# Fitting a minibinder to a strand edge and helix of a KEOPS subunit

An exposed β-strand edge running beside a helix asks several things of a binder at once. The strand offers backbone hydrogen bonds in a fixed register, while the helix presents leucine and isoleucine side chains among glutamates and lysines. A partner has to cover the nonpolar surface while leaving the charges either solvated or paired. The target that poses this problem is a KEOPS complex subunit from Methanobacteriaceae.

Target sequence: MKVKTKITFTYSDNKNAQIAYNSLYPDNEGFIESKVENNKLICYIENEKISTVLNTIEDLIQCEKVIEVTSKIV

Starting minibinder, 90 residues: SPSTITLEASANGKTRVATFPIGPPPPPGEGERERRLKRAIVRAIAILALLASDEDEEEVRELERRLRERAREVGAEDVLEEYEEAKRRR

Predicted complex (target, then binder):
């Protein structure tokens, strides 16, 4: 079974989307591609195991918590 | 901080799309944004479990186990009930 996922994070502006893009590091899975369009960070995830896709989604969402804390300091 | 997260997932010839509200400019209360992020994770498990439901019973059982655990931890039992309702409608 092949799972294809597109997860989009919508920000208030392009600057915040770029900060998020630069802060996200999907580790060496080979199934993840990301880009910024306007105020959106778009991530594409593909894998034959749903559990792997879910783990990646969870990691990306948890990274947003870290980015939010860092942004408030700056 | 994102204001929304949109998830589009495809498997088994099916596609499911959901948008998870996270917040406008900072929500009141310290933990509200974190709670919404955690709820988004629970909803993602449910969506993936529905996509898997017809082909891989072993993986569905595992996803359902994770769904129940996370829903209880986060206090998102409403998401679990939505999942069960959607499963019956298949």
């Amino acid at each position: 079974m092949k799972v294809k996922t597109k997860i989009t994070f919508t920000y208030s502006d392009n600057k915040n989307a770029q900060i998020a893009y630069n802060s996200l590091y999907p580790d060496n899975e080979g199934f993840i591609e990301s880009k910024v369009e306007n105020n959106k960070l778009i991530c594409y995830i593909e894998n034959e195991k749903i559990s792997t896709v879910l783990n990646t989604i969870e990691d990306l969402i948890q990274c947003e918590k870290v980015i939010e804390v860092t942004s408030k300091i700056v | 901080s994102p204001s929304t997260i949109t998830l589009e997932a495809s498997a088994n010839g099916k596609t499911r799309v959901a948008t998870f509200p996270i917040g406008p400019p900072p929500p009141p209360g310290e933990g509200e944004r974190e709670r919404r992020l955690k709820r988004a994770i629970v909803r993602a498990i449910a969506i993936l479990a529905l996509l898997a439901s017809d082909e891989d019973e072993e993986e569905v059982r595992e996803l359902e186990r994770r769904l129940r655990e996370r829903a209880r931890e986060v206090g998102a039992e409403d998401v679990l009930e939505e999942y069960e309702e959607a499963k019956r409608r298949r």

All structures here, and all verdicts on whether a replacement helps or harms binding, are computed rather than measured.

In the starting model, the binder's first strand pairs with the target strand from K4 to T10. The binder's first and second helices lie against the target helix that carries I50, L54, E58, I61, K65 and E68. Each candidate is made from the best design so far and compared with it, and replacements are always in the binder.

## A9->D

With A9->D, the candidate ranks far lower and is dropped. Binder A9 sits in the pairing strand and only grazes target K4 and T5. The aspartate version cannot be placed reliably on the target, so its contacts are unknown. A plausible inference is that this spot has too little room or water for a carboxylate, despite the nearby lysine.

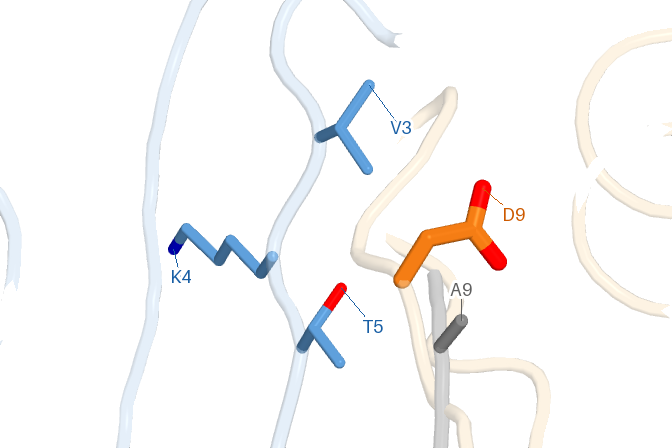
A9->D laid onto the earlier design's pose, with the old side chain in gray, the new one in orange and target V3, K4 and T5 in blue. In every panel, a dashed line is a polar contact in that particular model; the text goes by what most predictions agree on, which may be fewer bonds.

## L7->E, L37->Q and L48->Q

The predicted effect of L7->E, L37->Q and L48->Q together is strongly negative, so the leucines stay. Binder L7, in the strand, rests on target T5. In the first helix, binder L37 covers target I61 and K65, and binder L48 covers target I50 and L54. No dependable complex emerges once they are polar. Lost hydrophobic burial is a likely cause, though the blame cannot be divided among them.

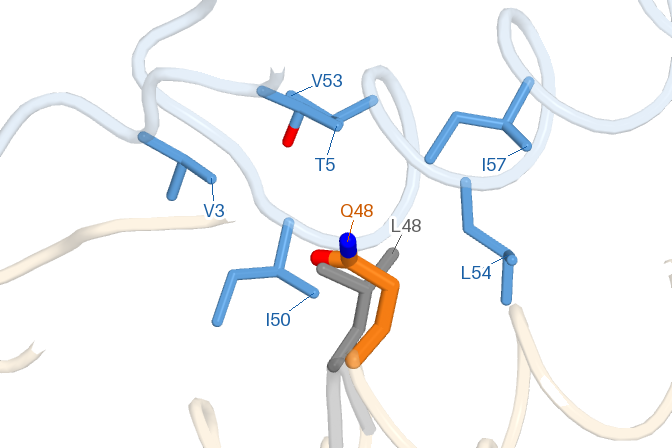
L48->Q with target V3, T5, I50, V53, L54 and I57.

## T4->S

T4->S is predicted to be neutral and is not adopted. Binder T4 hydrogen-bonds to target T10 through both backbone and side chain. Serine keeps the backbone pairing and loses the side-chain bond, which suggests that the latter adds little.

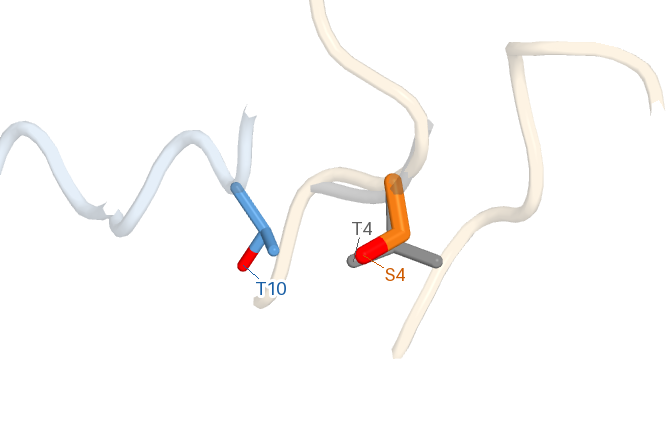
T4->S beside target T10.

## E8->A, A9->E and A44->F

Combining E8->A, A9->E and A44->F puts the candidate far behind in the prediction, and it is discarded. Beforehand, binder E8 pairs with the backbone of target K6, binder A9 brushes target K4 and T5, and binder A44, in the first helix, just reaches target I57. Afterwards there is no trustworthy pose to inspect. An acid at position 9 is again a suspect, but crowding by phenylalanine or loss of the E8 side chain could also matter.

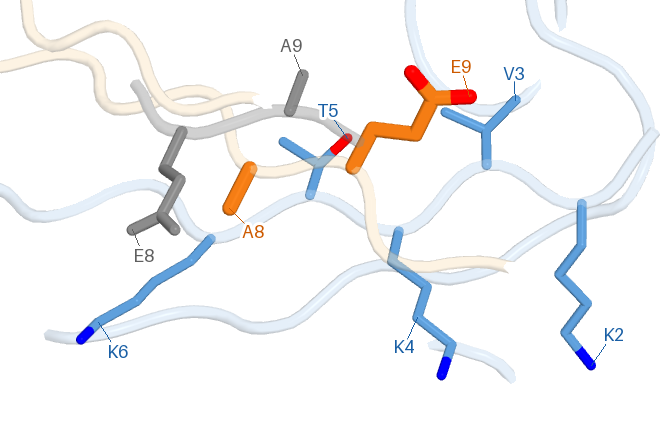
E8->A and A9->E laid onto the earlier design's pose, with target residues K2 through K6.

## S1->A

The S1->A candidate ranks about level, and serine stays. At the binder's N-terminus, S1 touches target E68 and hydrogen-bonds to it. Alanine preserves the touch without the bond, while binder I41 picks up a contact with target Q62. A hydrogen bond at a chain end competes with water and is probably worth little.

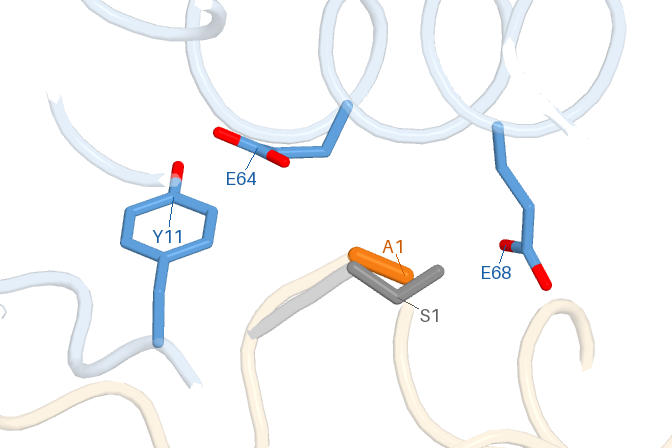
S1->A with target Y11, E64 and E68.

## L7->W

L7->W is predicted to be strongly deleterious and is rejected. Leucine in this strand position lies against target T5, whereas the tryptophan version has no convincing placement. Since both side chains are hydrophobic, the likely trouble is fitting a large, rigid indole beside the paired strands.

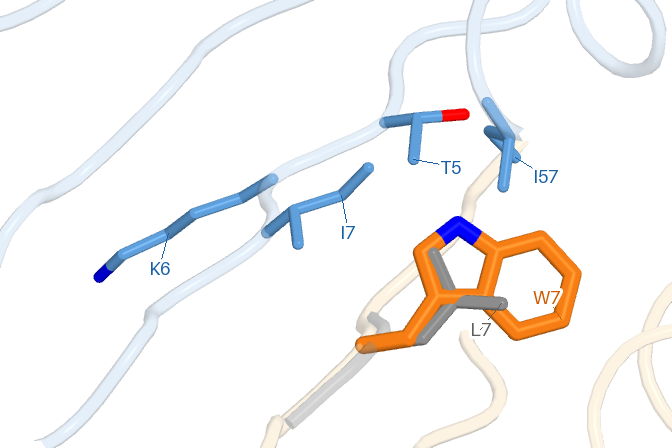
L7->W with target T5, K6, I7 and I57.

## P2->V

P2->V comes out ahead in the prediction, and this candidate becomes the best design so far. Valine occupies the same patch as proline, against target F9, Y11 and E64, and adds a hydrogen bond from its backbone to target E68. Binder S1 gives up its packing on target E68 and forms backbone hydrogen bonds with target S12.

Proline has no amide hydrogen and restricts the backbone. Replacing it plausibly supplies a donor and lets the strand pairing extend to the terminus, with the nonpolar contact intact.

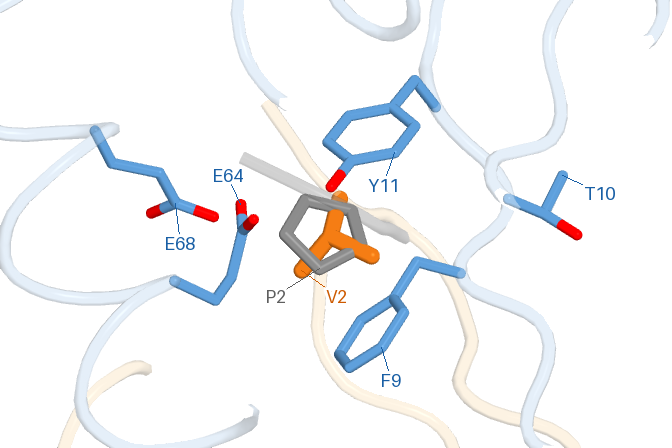
P2->V with target F9, T10, Y11, E64 and E68.

## I41->F, I45->L and E59->L

The candidate carrying I41->F, I45->L and E59->L ranks lower and is set aside. In the binder's first helix, I41 lies on target E58 and I61, while phenylalanine meets target L54 and E58. Leucine at binder position 45 still touches target L54. In the second helix, leucine at position 59 keeps contact with target I50 but cannot reproduce the glutamate's hydrogen bonds to the backbone of target I50 and S51. Binder R66 also loses its packing on target L54. The added hydrophobic surface seems to rearrange the fit unfavorably, but no single replacement is isolated.

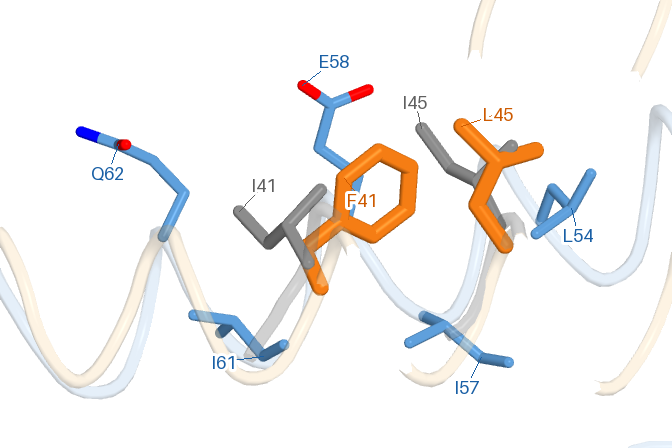
I41->F and I45->L with target L54, I57, E58, I61 and Q62.

## L37->R

L37->R leaves the ranking essentially unchanged, so the best design so far stands. Like leucine, arginine lies across target I61 and K65, and its charged tip adds salt bridges to target E64 and E68. Elsewhere, binder S1 bonds to the backbone of target I73, binder L7 reaches target I57, and binder E55 touches target M1. The cost of desolvating and ordering the arginine may offset these gains.

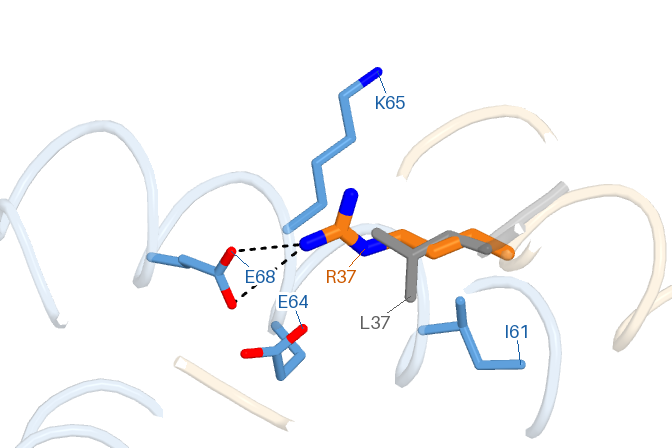
L37->R with target I61, E64, K65 and E68.

## T4->E

The predicted effect of T4->E is neutral, and threonine is retained. Either residue pairs with the backbone of target T10, although binder S1 loses a hydrogen bond to target S12 in this candidate. With serine and glutamate both tolerated, binder position 4 appears to contribute mainly through its backbone.

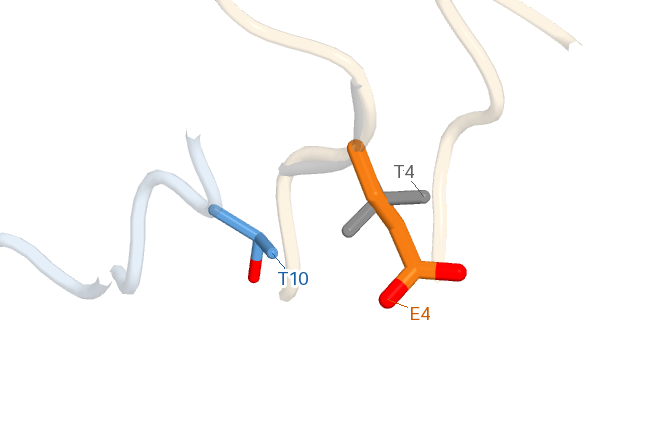
T4->E beside target T10.

## S10->T, P27->L and L37->R

Together, S10->T, P27->L and L37->R rank far higher, and all three join P2->V in the best design so far. Binder T10 keeps serine's backbone pairing with target K4. Binder position 27, in a loop, has no lasting contact with the target as either proline or leucine. Binder R37 again covers target I61 and K65 and bridges to target E64 and E68. Binder E8 gains a salt bridge with target K6, while binder E30 comes close to the like charge of target E68.

L37->R alone is neutral on the same background, so the gain needs at least one of the other replacements, possibly acting with the arginine. Threonine favors β-strands, and removing a proline may let the loop seat the helix differently. The contacts do not distinguish these explanations.

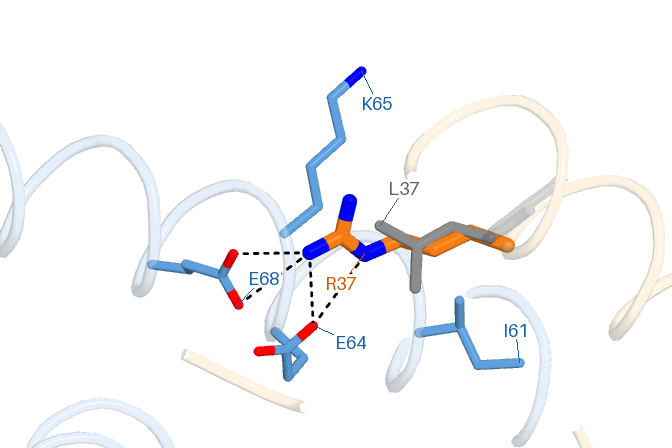
L37->R with target I61, E64, K65 and E68.

## I45->R

I45->R falls far behind in the prediction and is not kept. Isoleucine rests on target L54, but arginine finds no stable partner and the binder shifts. Binder V2, L7 and I22 gain contacts with target E68, I7 and F9, respectively. Meanwhile binder S1 and S3 lose hydrogen bonds to target S12 and T10, and binder I5 leaves target I7. A long, charged side chain probably cannot settle on this nonpolar stretch of helix, and the disturbance reaches the strand.

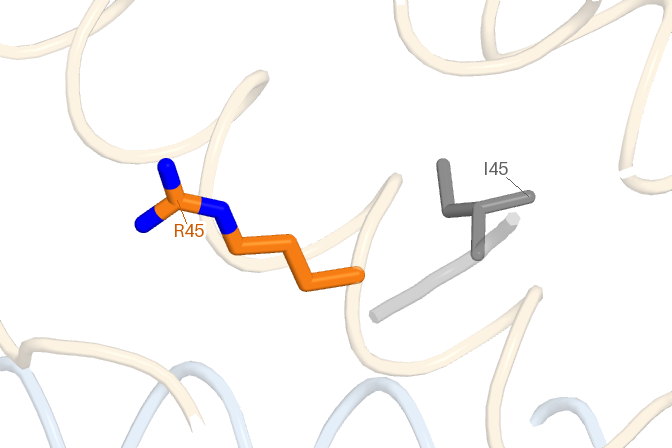
I45->R, with the old binder laid onto the new pose and no target residue near enough to draw.

## L7->I

The predicted effect of L7->I is negative, and leucine remains. Binder L7 now contacts target T5 and I57, whereas isoleucine contacts target I7 and I57. Binder A11 loses target V3, although binder A44 gains target I57 and binder E55 gains target M1. Because the two side chains are isomers, shape is the likely issue. This agrees with the tryptophan result, where hydrophobicity alone is also insufficient.

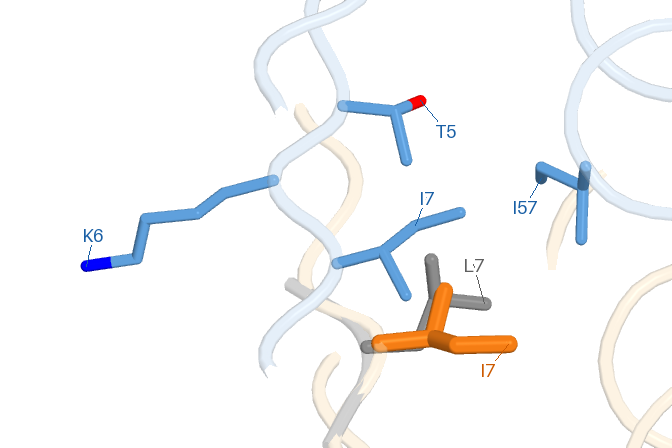
L7->I with target T5, K6, I7 and I57.

## E55->F

E55->F comes out even in the prediction and is not carried forward. This binder loop glutamate has no persistent partner, while phenylalanine reaches target M1 and I50. The new packing brings no evident gain, perhaps because it is peripheral and involves the target's chain end.

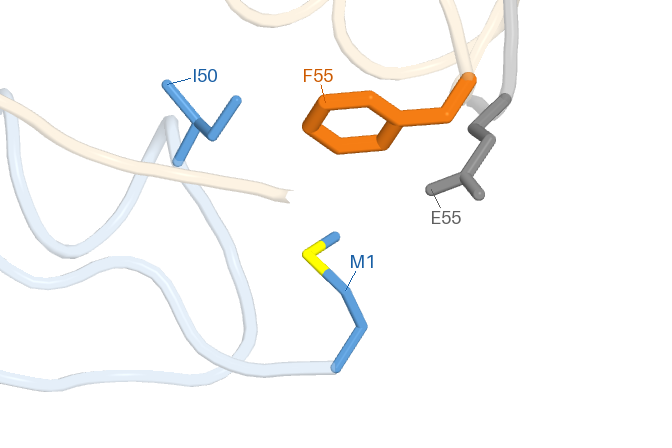
E55->F with target M1 and I50.

## D56->I

D56->I is predicted to be deleterious, so aspartate stays. Binder D56, in the same loop, only skims target M1, and isoleucine makes no sustained contact. Binder E55 gains target M1, but binder A11 loses target V3 and binder E59 loses its bonds to the backbone of target I50 and S51. The effect looks indirect. Aspartate often stabilizes turns and helix starts, a role isoleucine fills poorly, though the contacts do not establish this cause.

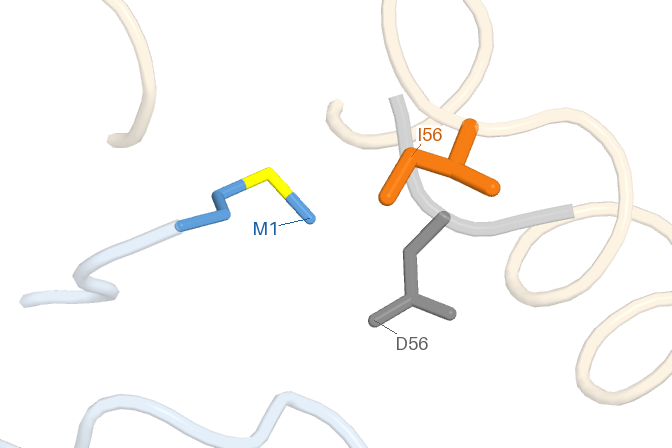
D56->I near target M1.

## A44->R

The A44->R candidate ranks far lower, and alanine is retained. Binder A44, in the first helix, makes only glancing contact with target I57, while arginine extends to lie on target I61. Binder R33 loses its salt bridge with target E68, and binder S3 loses a hydrogen bond to the backbone of target T10. Binder E30 no longer sits near the like charge of target E68, but that relief evidently does not compensate. A bulky, charged side chain facing these isoleucines probably keeps the two helices from seating closely.

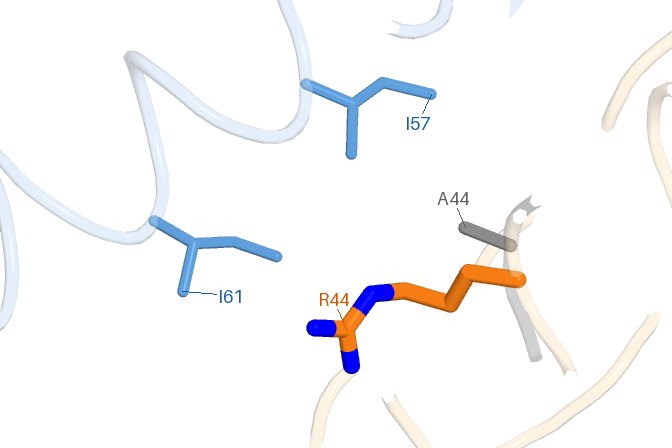
A44->R with target I57 and I61.

## I45->V

With I45->V the candidate ranks about the same, and isoleucine is kept. Valine still lies on target L54, suggesting that a smaller aliphatic group suffices where arginine does not. Binder E59 again loses its bonds to the backbone of target I50 and S51, so that loss alone is unlikely to explain the D56->I result.

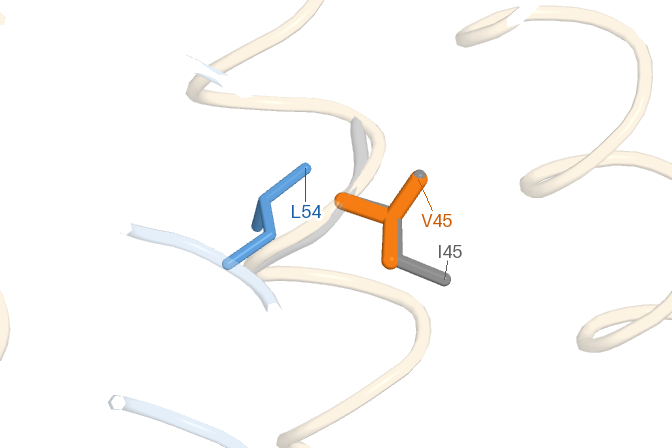
I45->V against target L54.

## The design with P2->V, S10->T, P27->L and L37->R

The best design overall carries these four replacements. It ranks far higher than the starting design, and its interface is predicted with confidence.

Final sequence: SVSTITLEATANGKTRVATFPIGPPPLPGEGERERRRKRAIVRAIAILALLASDEDEEEVRELERRLRERAREVGAEDVLEEYEEAKRRR

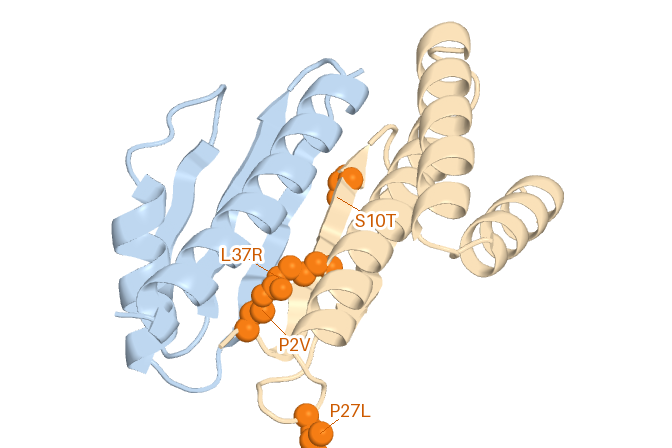
The whole final complex, with the target in pale blue, the binder in pale orange and the side chains that differ from the start as orange spheres.

## What this target wants from a binder

The predictions favor a binder strand whose backbone pairs with the target from K4 to S12. Along that stretch of the binder they prefer valine to proline at position 2, against target F9 and Y11, and leucine to isoleucine or tryptophan at position 7. Alanine suits position 9, where both candidates bearing an acid rank far lower. Binder positions 1 and 4 tolerate the replacements tried.

Against the target helix, the favored design lays binder I41, I45 and L48 over the nonpolar run of target I50, L54 and I61, with valine also acceptable at position 45. Charge pairs border this patch: binder R66 and R70 with target E58, binder E34 with target K65, and binder R33 and R37 with target E68. Arginine at position 37 comes out ahead only as part of the set with binder T10 and L27.

The predictions argue against arginine at binder position 45, against making the interface leucines polar as a group, and against trading the binder loop's D56 for isoleucine. They also favor keeping binder position 44 small, since arginine there ranks far lower on its own, as does the combination that includes phenylalanine.